A lysine on one of the target's helices offers a binder both a charged tip for hydrogen bonding and a long hydrocarbon stem to lean against. Around it lie acidic side chains and scattered hydrophobic ones. This is our site on general stress protein CsbD from Microvirga, and our binder is an antibody Fv. None of these antibodies has been made or tested, so every structure and every effect on binding is a prediction.

Here is the target: MPQIQDDHIFAGRNMREVQAKWDRLSMSDLAQIKTKAALIARVQEQYGLDREVAAQDVEIWNSDRHF

And here is the starting design: VH: EVQLVESGGGLVQPGGSLRLSCAASGFDLSKYWMNWVRQAPGKGLEWVGEIENKKNGYTTHYAESVKGRFTISRDDSKNSLYLQMNSLKTEDTAVYYCARLLKSYYGSGLIRVGFDPWGQGTTVTVSS VL: DIVMTQTPLSLSVTPGQPASISCKSSQSLLNSYGLSLLNWVLQKPGQSPQRLIYEASKRYSGVPDRFSGSGSGTDFTLKISRVEAEDVGVYYCMQTLSLYTFGQGTKLEIK

The predicted pose of the binder on its target:
């Protein structure tokens, strides 16, 4: 089971919860995102944010990942 | 390391003026909304005011207790935040903190999450 | 305009025992996304305030899991499951729905 813990950014039902938060990201977009860095880049692009701001938003969301 | 350092506190007489500074390091101040929060001796925290960034027009907001007397400004080229305090009263005696607002995007909206970091504080004493 | 009321204003706890702090707002803190915009902030003796909880129940990174927040709308609770000596300080709730308002603070002491 290598990489399950490292790739758990969208494990299980997380993609619907992520899209509820960032609804400018389509489910097709989320299916392509495998890492935190890729999520940050997509949020930056879709929300027109500086990378620092997008990273801060993703880090806050990531700090509470208990489902 | 993200850090905020306030300076400019001191002793001032009622009716006087004082200007506080807040120097940011480890992050780009121009990307964030910034706040001042104060704490009177032995009392709780009280929000003073907020300044938005350039993208949002540098809009300011103030608590009613300071409106018309205090002015928040920023100089993003110096990574610095300021609080100009005029017509000071004894009840303005407090430790003054600057704080960075963390914002989050939910759906198509923007929300205020909370403050991080906070500065170490600078003490203002308004006394005869 | 939103008033935040904390109870108790002070409490003493034996180490290893739980602590519970209540915060009530004069208006609902729910936004249009169903989030309760309530923070918990800790100020340890002689230190600046520091973040603990956002959105009523979510821990900031690095906050120990013995801290938990609960509640929605107007009634909120911070719980510490097993109080440690480093938890001493003043705990504030803060609403972020309409600018900012702090509660009066709750001083936590070790007995």
């Amino acid at each position: 089971m290598p990489q399950i813990q490292d790739d758990h950014i969208f494990a299980g039902r997380n993609m619907r919860e992520v899209q509820a938060k960032w609804d400018r990201l389509s489910m097709s977009d989320l299916a392509q995102i495998k890492t935190k860095a890729a999520l940050i880049a997509r949020v930056q692009e879709q929300y027109g944010l500086d990378r620092e701001v997008a990273a801060q938003d993703v880090e806050i969301w990531n700090s509470d990942r208990h489902f | 390391e993200v850090q905020l350092v306030e300076s400019g506190g001191g002793l001032v007489q009622p009716g006087g003026s004082l200007r506080l500074s807040c120097a940011a390091s480890g992050f780009d101040l121009s990307k964030y909304w910034m706040n001042w929060v104060r704490q009177a001796p032995g009392k709780g925290l009280e929000w003073v005011g907020e300044i938005e960034n350039k993208k949002n027009g540098y809009t300011t907001h103030y608590a009613e207790s300071v409106k018309g007397r205090f002015t928040i400004s920023r100089d993003d080229s110096k990574n610095s935040l300021y609080l100009q305090m005029n017509s000071l009263k004894t009840e303005d005696t407090a430790v003054y903190y600057c704080a960075r607002l963390l914002k989050s995007y939910y759906g198509s909206g923007l929300i205020r999450v909370g403050f991080d970091p906070w500065g170490q504080g600078t003490t203002v004493t308004v006394s005869s | 305009d939103i008033v935040m009321t904390q109870t108790p204003l002070s409490l003493s706890v034996t180490p290893g025992q739980p602590a519970s702090i209540s915060c009530k707002s004069s208006q609902s803190l729910l936004n249009s996304y169903g989030l309760s915009l309530l923070n918990w902030v800790l100020q340890k003796p002689g230190q600046s305030p520091q973040r603990l909880i956002y959105e009523a129940s979510k821990r900031y990174s690095g906050v120990p899991d013995r801290f938990s927040g609960s509640g929605s709308g107007t009634d909120f609770t911070l719980k510490i499951s097993r109080v440690e000596a480093e938890d001493v300080g003043v705990y504030y709730c803060m609403q972020t729905l309409s600018l900012y308002t702090f509660g009066q603070g709750t001083k936590l002491e070790i007995k």

Numbering runs sequentially along each chain, with no antibody scheme, and that lysine is target K21. At the start, CDR-H3 of VH meets it along with target L49, Q56, D57 and I60. On one flank, CDR-H1 faces target D50 and E52. On the other, CDR-L2 of VL and a neighbouring framework tyrosine meet target I60, S63 and D64.

We begin with VH Y106N, which scores below the starting design. This CDR-H3 tyrosine rests against target K21, and with asparagine the antibody cannot be placed reliably. A short amide probably offers the lysine's stem too little surface. We keep the tyrosine.

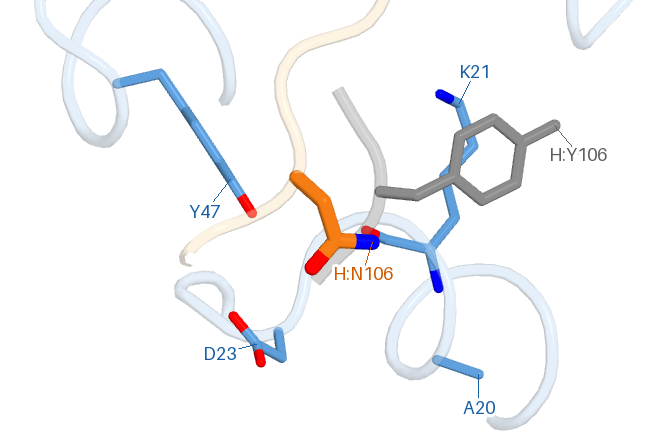
VH Y106N is laid onto the earlier design's pose, with the old side chain gray, the new one orange, and target A20, K21, D23 and Y47 blue. These views use one predicted model apiece and draw its polar contacts as dashes; some don't hold up in repeat predictions, and the text doesn't count them.

In round two, VH Y32I comes out behind in the prediction. The tyrosine, in CDR-H1, both lies against target E52 and hydrogen bonds to it. The variant has no dependable model, but isoleucine lacks both ring and hydroxyl, a plausible reason for the drop.

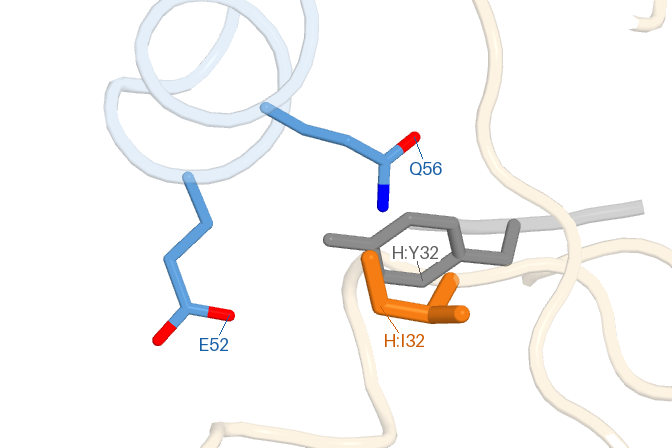
VH Y32I is shown with target E52 and Q56.

Next comes VH Y105D + VL Y54N, predicted to be strongly deleterious. VH Y105 touches target L49 while its backbone bonds to target K21 and D57. VL Y54, the framework tyrosine, covers target I60 and hydrogen bonds to that residue's backbone and to target S63. Both rings give way to small polar groups, and the binding mode becomes uncertain. Lost hydrophobic cover may matter, but we cannot divide the blame.

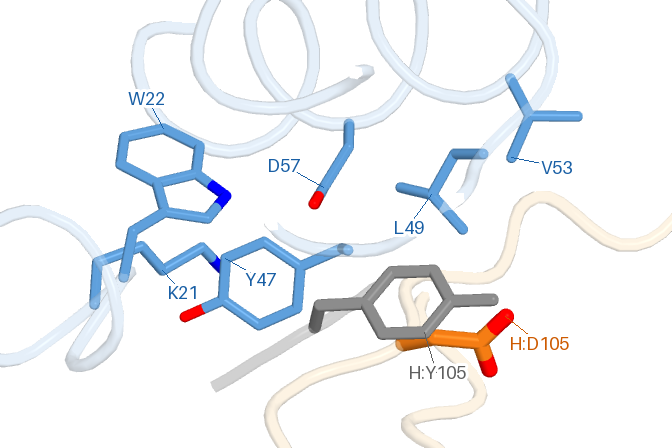
VH Y105D appears among target K21, W22, Y47, L49, V53 and D57.

Round four, VH Y106Q, scores far below the starting design. The ring's contact with target K21 gives way to an unresolved arrangement. Neutral amides seem to suit this position poorly, though the contacts do not explain why glutamine suffers more than asparagine.

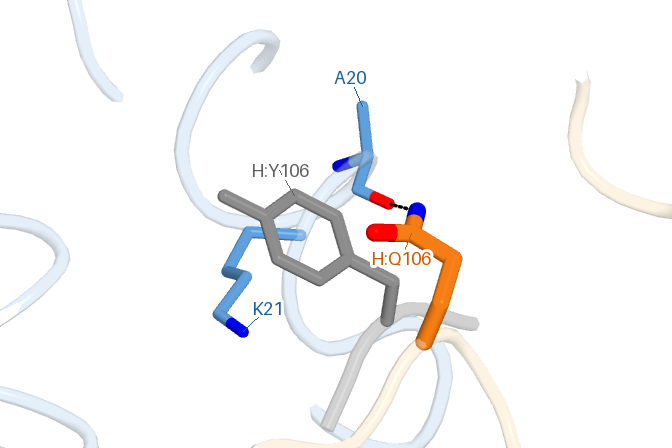
VH Y106Q is drawn beside target A20 and K21.

VL Y54W is predicted to be neutral. Tryptophan keeps the contact with target I60 and the hydrogen bond to target S63. It gives up the bond to the I60 backbone and reaches target W61 instead, so extra packing may offset the polar loss. The starting design stays.

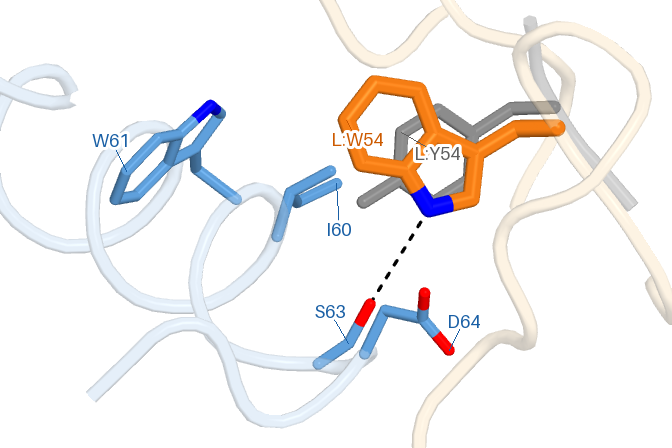
VL Y54W is shown with target I60, W61, S63 and D64.

In round six, VL K58R comes out ahead in the prediction. This CDR-L2 lysine simply leans on target D64. Arginine adds a salt bridge to it and also lies against target R65, despite their shared charge. Next door, VL R59 gains its own bridge to target D64. The broad guanidinium group presumably reaches the acid more easily. This becomes the best design so far.

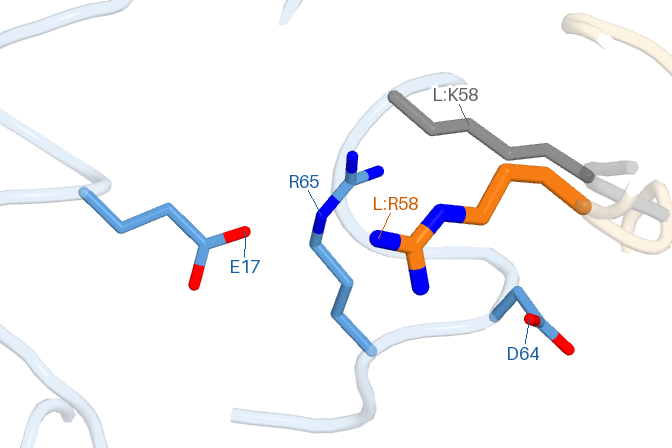
VL K58R appears with target E17, D64 and R65.

On that background, VH Y106R is predicted to be beneficial. Arginine rests on target K21 just as tyrosine does, and the differences lie nearby. VH Y105 trades contact with target Y47 for target V53 and D57, while the backbone of VH G107 bonds to target R24 in place of K21. A long, flexible side chain may let the loop settle while still covering the lysine. We carry it forward.

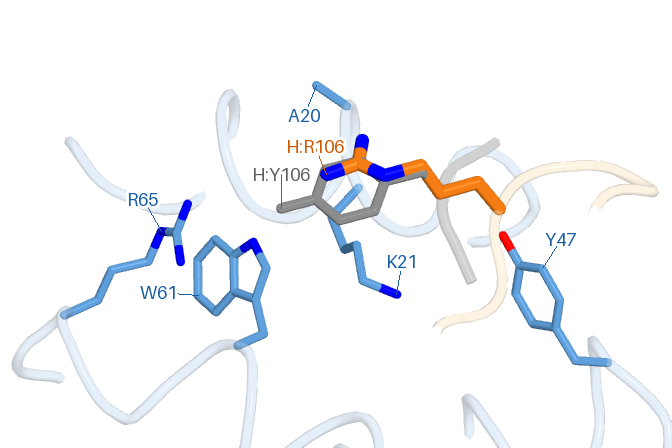
VH Y106R is drawn with target A20, K21, Y47, W61 and R65.

Round eight, VH D28T, scores above the best design so far. The CDR-H1 aspartate bonds to target E52 through its backbone, but holds a negative charge beside that glutamate. Threonine preserves the backbone bond and adds one from its hydroxyl. Turning a repulsion into a hydrogen bond is the likely benefit, and we keep the mutation.

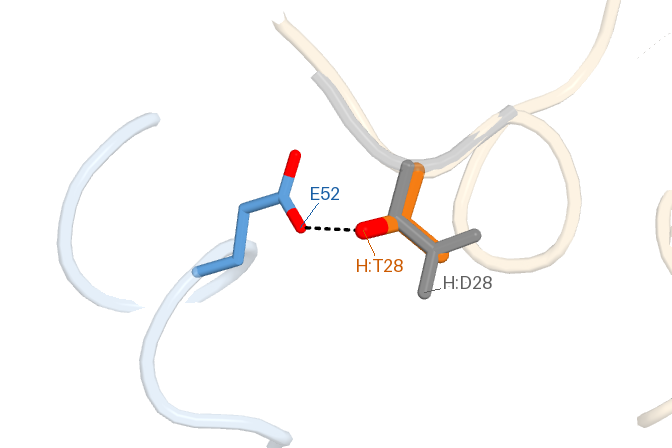
VH D28T is shown beside target E52.

With VH T28Q + VH G107D, the design falls far behind in the prediction. Beforehand, the threonine bonds to target E52 and the glycine's backbone to target R24. Afterwards, no trustworthy arrangement emerges. Glutamine may be too long, or CDR-H3 may need glycine's flexibility, and this pair cannot tell us which.

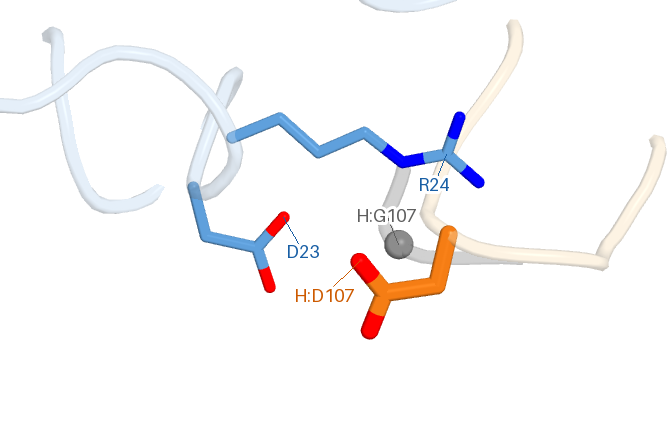
VH G107D appears with target D23 and R24.

Round ten, VL R58K, is predicted to be deleterious. Lysine still touches target D64 but loses the salt bridge, and it stays near the positive charge of target R65 without packing against it. Farther away, VH K55 loses its bond to the target G48 backbone. This agrees with round six, and arginine stays.

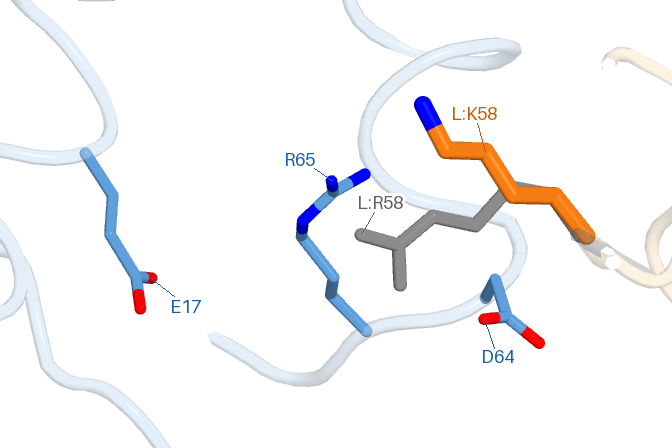
VL R58K is drawn with target E17, D64 and R65.

VH K103Q + VL R58N scores about level with the best design so far. In CDR-H3, either residue at 103 bonds to target Q56 through its backbone. The VL asparagine only grazes target D64 and R65, with no salt bridge. Meanwhile VH Y105 leaves target D57, and VH R106 nears the charge of target K21. These contacts do not explain the tie, although one mutation could be offsetting the other. The pair is not adopted.

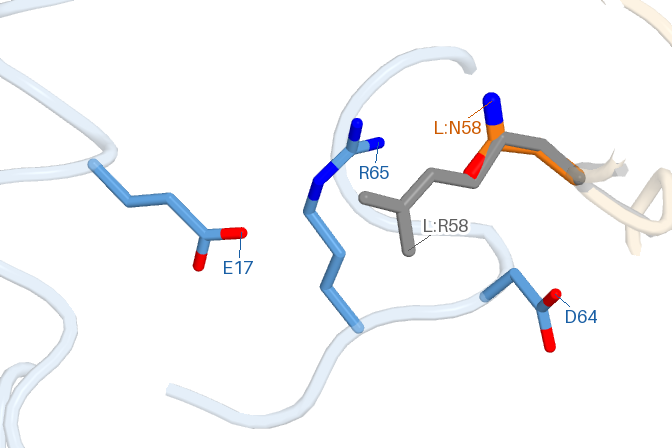
VL R58N is shown with target E17, D64 and R65.

In round twelve, VH K103Q + VH Y105F comes out ahead in the prediction. Glutamine keeps the backbone bond to target Q56. Phenylalanine keeps the backbone bonds to target K21 and D57 and the packing with target L49 and V53, but no longer presses against D57. Elsewhere, VH R106 approaches the charge of target K21, and VL R59 loses a backbone bond to target D64. A ring without a hydroxyl may suit this hydrophobic patch, but neither mutation is tested alone. Both go forward.

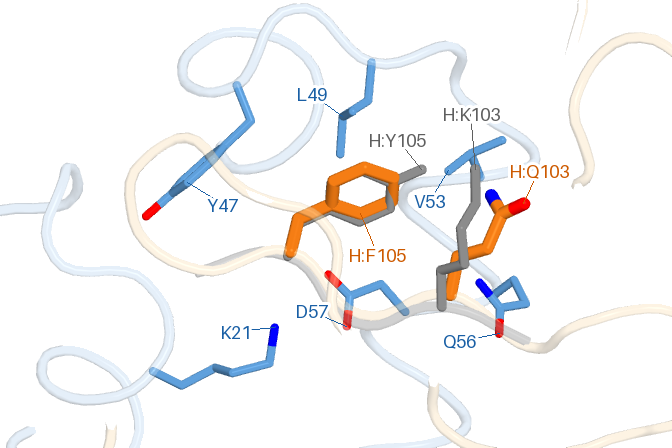
VH Y105F and VH K103Q appear with target K21, Y47, L49, V53, Q56 and D57.

VH S104N scores far below this new design. The CDR-H3 serine hydrogen bonds to both target K21 and D57, whereas asparagine holds only K21. VH F105 picks up contact with target D57, and VH R106 moves off the lysine's charge, yet these shifts do not compensate. The compact hydroxyl seems especially well fitted to linking the oppositely charged pair.

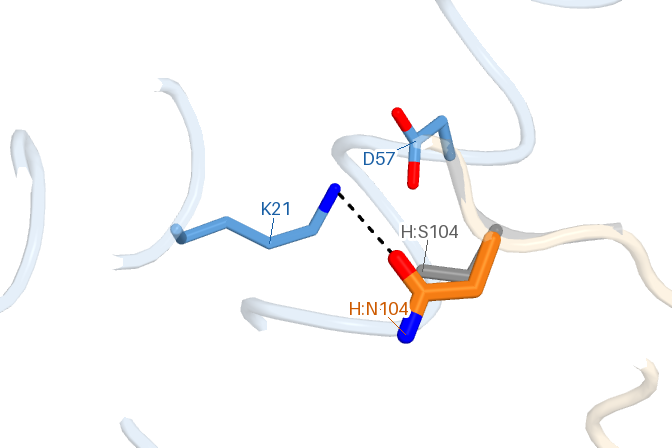
VH S104N is drawn with target K21 and D57.

Round fourteen, VH L102N, is predicted to be deleterious. Both side chains sit against target Q56 and I60, so this CDR-H3 position keeps its partners. The difference is probably chemical, since an amide gives up favorable contact with water and gets little back from an isoleucine.

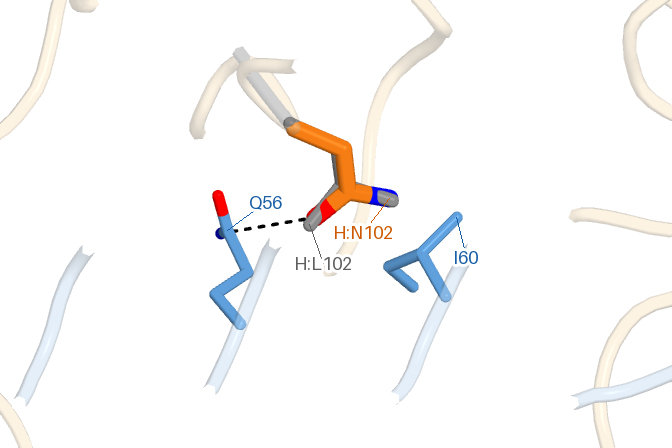
VH L102N is shown with target Q56 and I60.

VH F27H + VH Q103Y lands far behind in the prediction. The CDR-H1 phenylalanine only brushes target E52, and the glutamine bonds to target Q56 through its backbone. The variant's placement is too uncertain to read. Histidine might disturb the shape of CDR-H1, or tyrosine might crowd the target, but both are guesses.

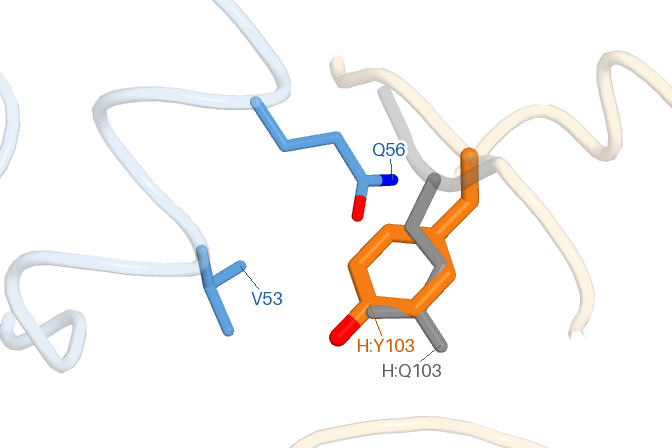
VH Q103Y appears beside target V53 and Q56.

In round sixteen, VH R106Y is predicted to be neutral. Tyrosine covers target K21 without a like charge, VL E55 gains a salt bridge to target R65, and VL R59 regains its backbone bond to target D64. Arginine's earlier advantage may therefore depend on the surrounding sequence. With no gain from switching, it stays.

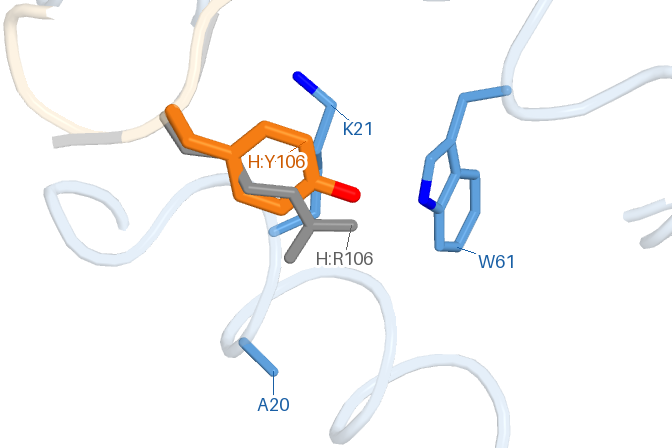
VH R106Y is drawn with target A20, K21 and W61.

VH F27E + VH S104Y scores far below the best design so far. An acid replaces the ring that skims target E52, and a bulky ring replaces the serine linking target K21 and D57. The new contacts cannot be modelled with confidence. Repulsion and crowding are both plausible, and we cannot separate them.

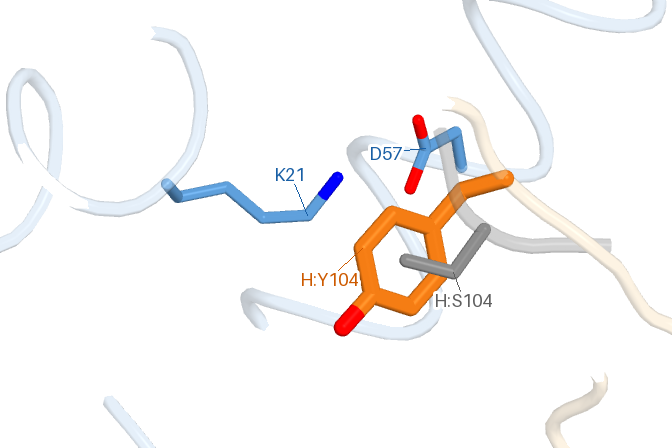
VH S104Y is laid onto the earlier design's pose, with target K21 and D57.

Round eighteen, VL R58K, comes out behind in the prediction. In this background, arginine forms salt bridges with target E17 as well as D64. Lysine makes neither and stops packing against target R65, while remaining near its charge. VL R59 also loses its bridge to target D64, and VH K31 its contact with target V53. Arginine's reach again looks useful.

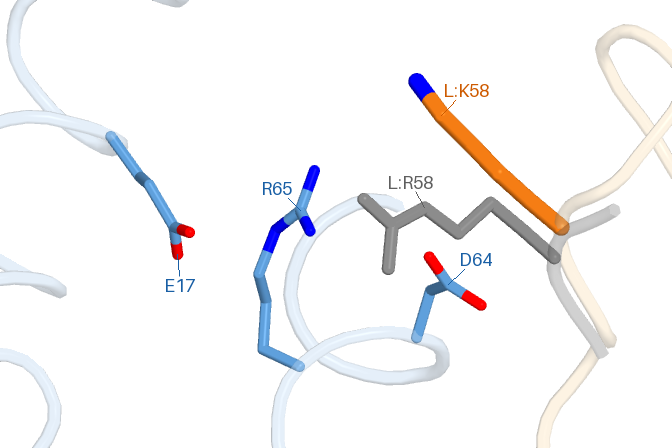
VL R58K is shown with target E17, D64 and R65.

The best design overall is the one from round twelve, carrying VH D28T + VH K103Q + VH Y105F + VH Y106R + VL K58R. It scores far above the start, and its interface is predicted with confidence.

Here is its sequence: VH: EVQLVESGGGLVQPGGSLRLSCAASGFTLSKYWMNWVRQAPGKGLEWVGEIENKKNGYTTHYAESVKGRFTISRDDSKNSLYLQMNSLKTEDTAVYYCARLLQSFRGSGLIRVGFDPWGQGTTVTVSS VL: DIVMTQTPLSLSVTPGQPASISCKSSQSLLNSYGLSLLNWVLQKPGQSPQRLIYEASRRYSGVPDRFSGSGSGTDFTLKISRVEAEDVGVYYCMQTLSLYTFGQGTKLEIK

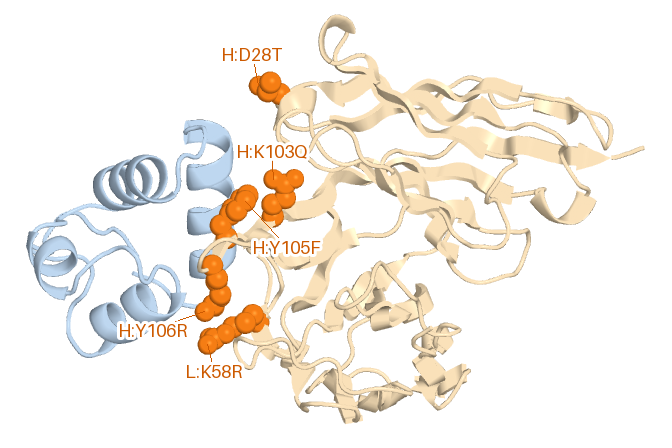
The whole final complex has the target pale blue, the binder pale orange, and the side chains that differ from the start as orange spheres.

So what does this target want? At the centre, the predictions favor a CDR-H3 with a small hydroxyl at VH 104 linking target K21 and D57. They favor hydrophobic side chains on either side, with leucine at VH 102 against target I60 and an aromatic ring at VH 105 against target L49 and V53. Phenylalanine there is supported only together with glutamine at VH 103. At VH 106, arginine or tyrosine can cover target K21.

On the flanks, the predictions favor neutral hydrogen bond donors facing target E52, namely threonine at VH 28 and tyrosine at VH 32. VL 54 accepts tyrosine or tryptophan over target I60. At VL 58, near target D64 and E17, arginine is consistently preferred to lysine, though asparagine holds level in one paired mutation.

The predictions argue against an acid at VH 28, isoleucine at VH 32, asparagine at VH 102 or 104, and either amide at VH 106. They also suggest leaving VH F27 and VH G107 alone, with the caution that those positions are only ever mutated alongside another.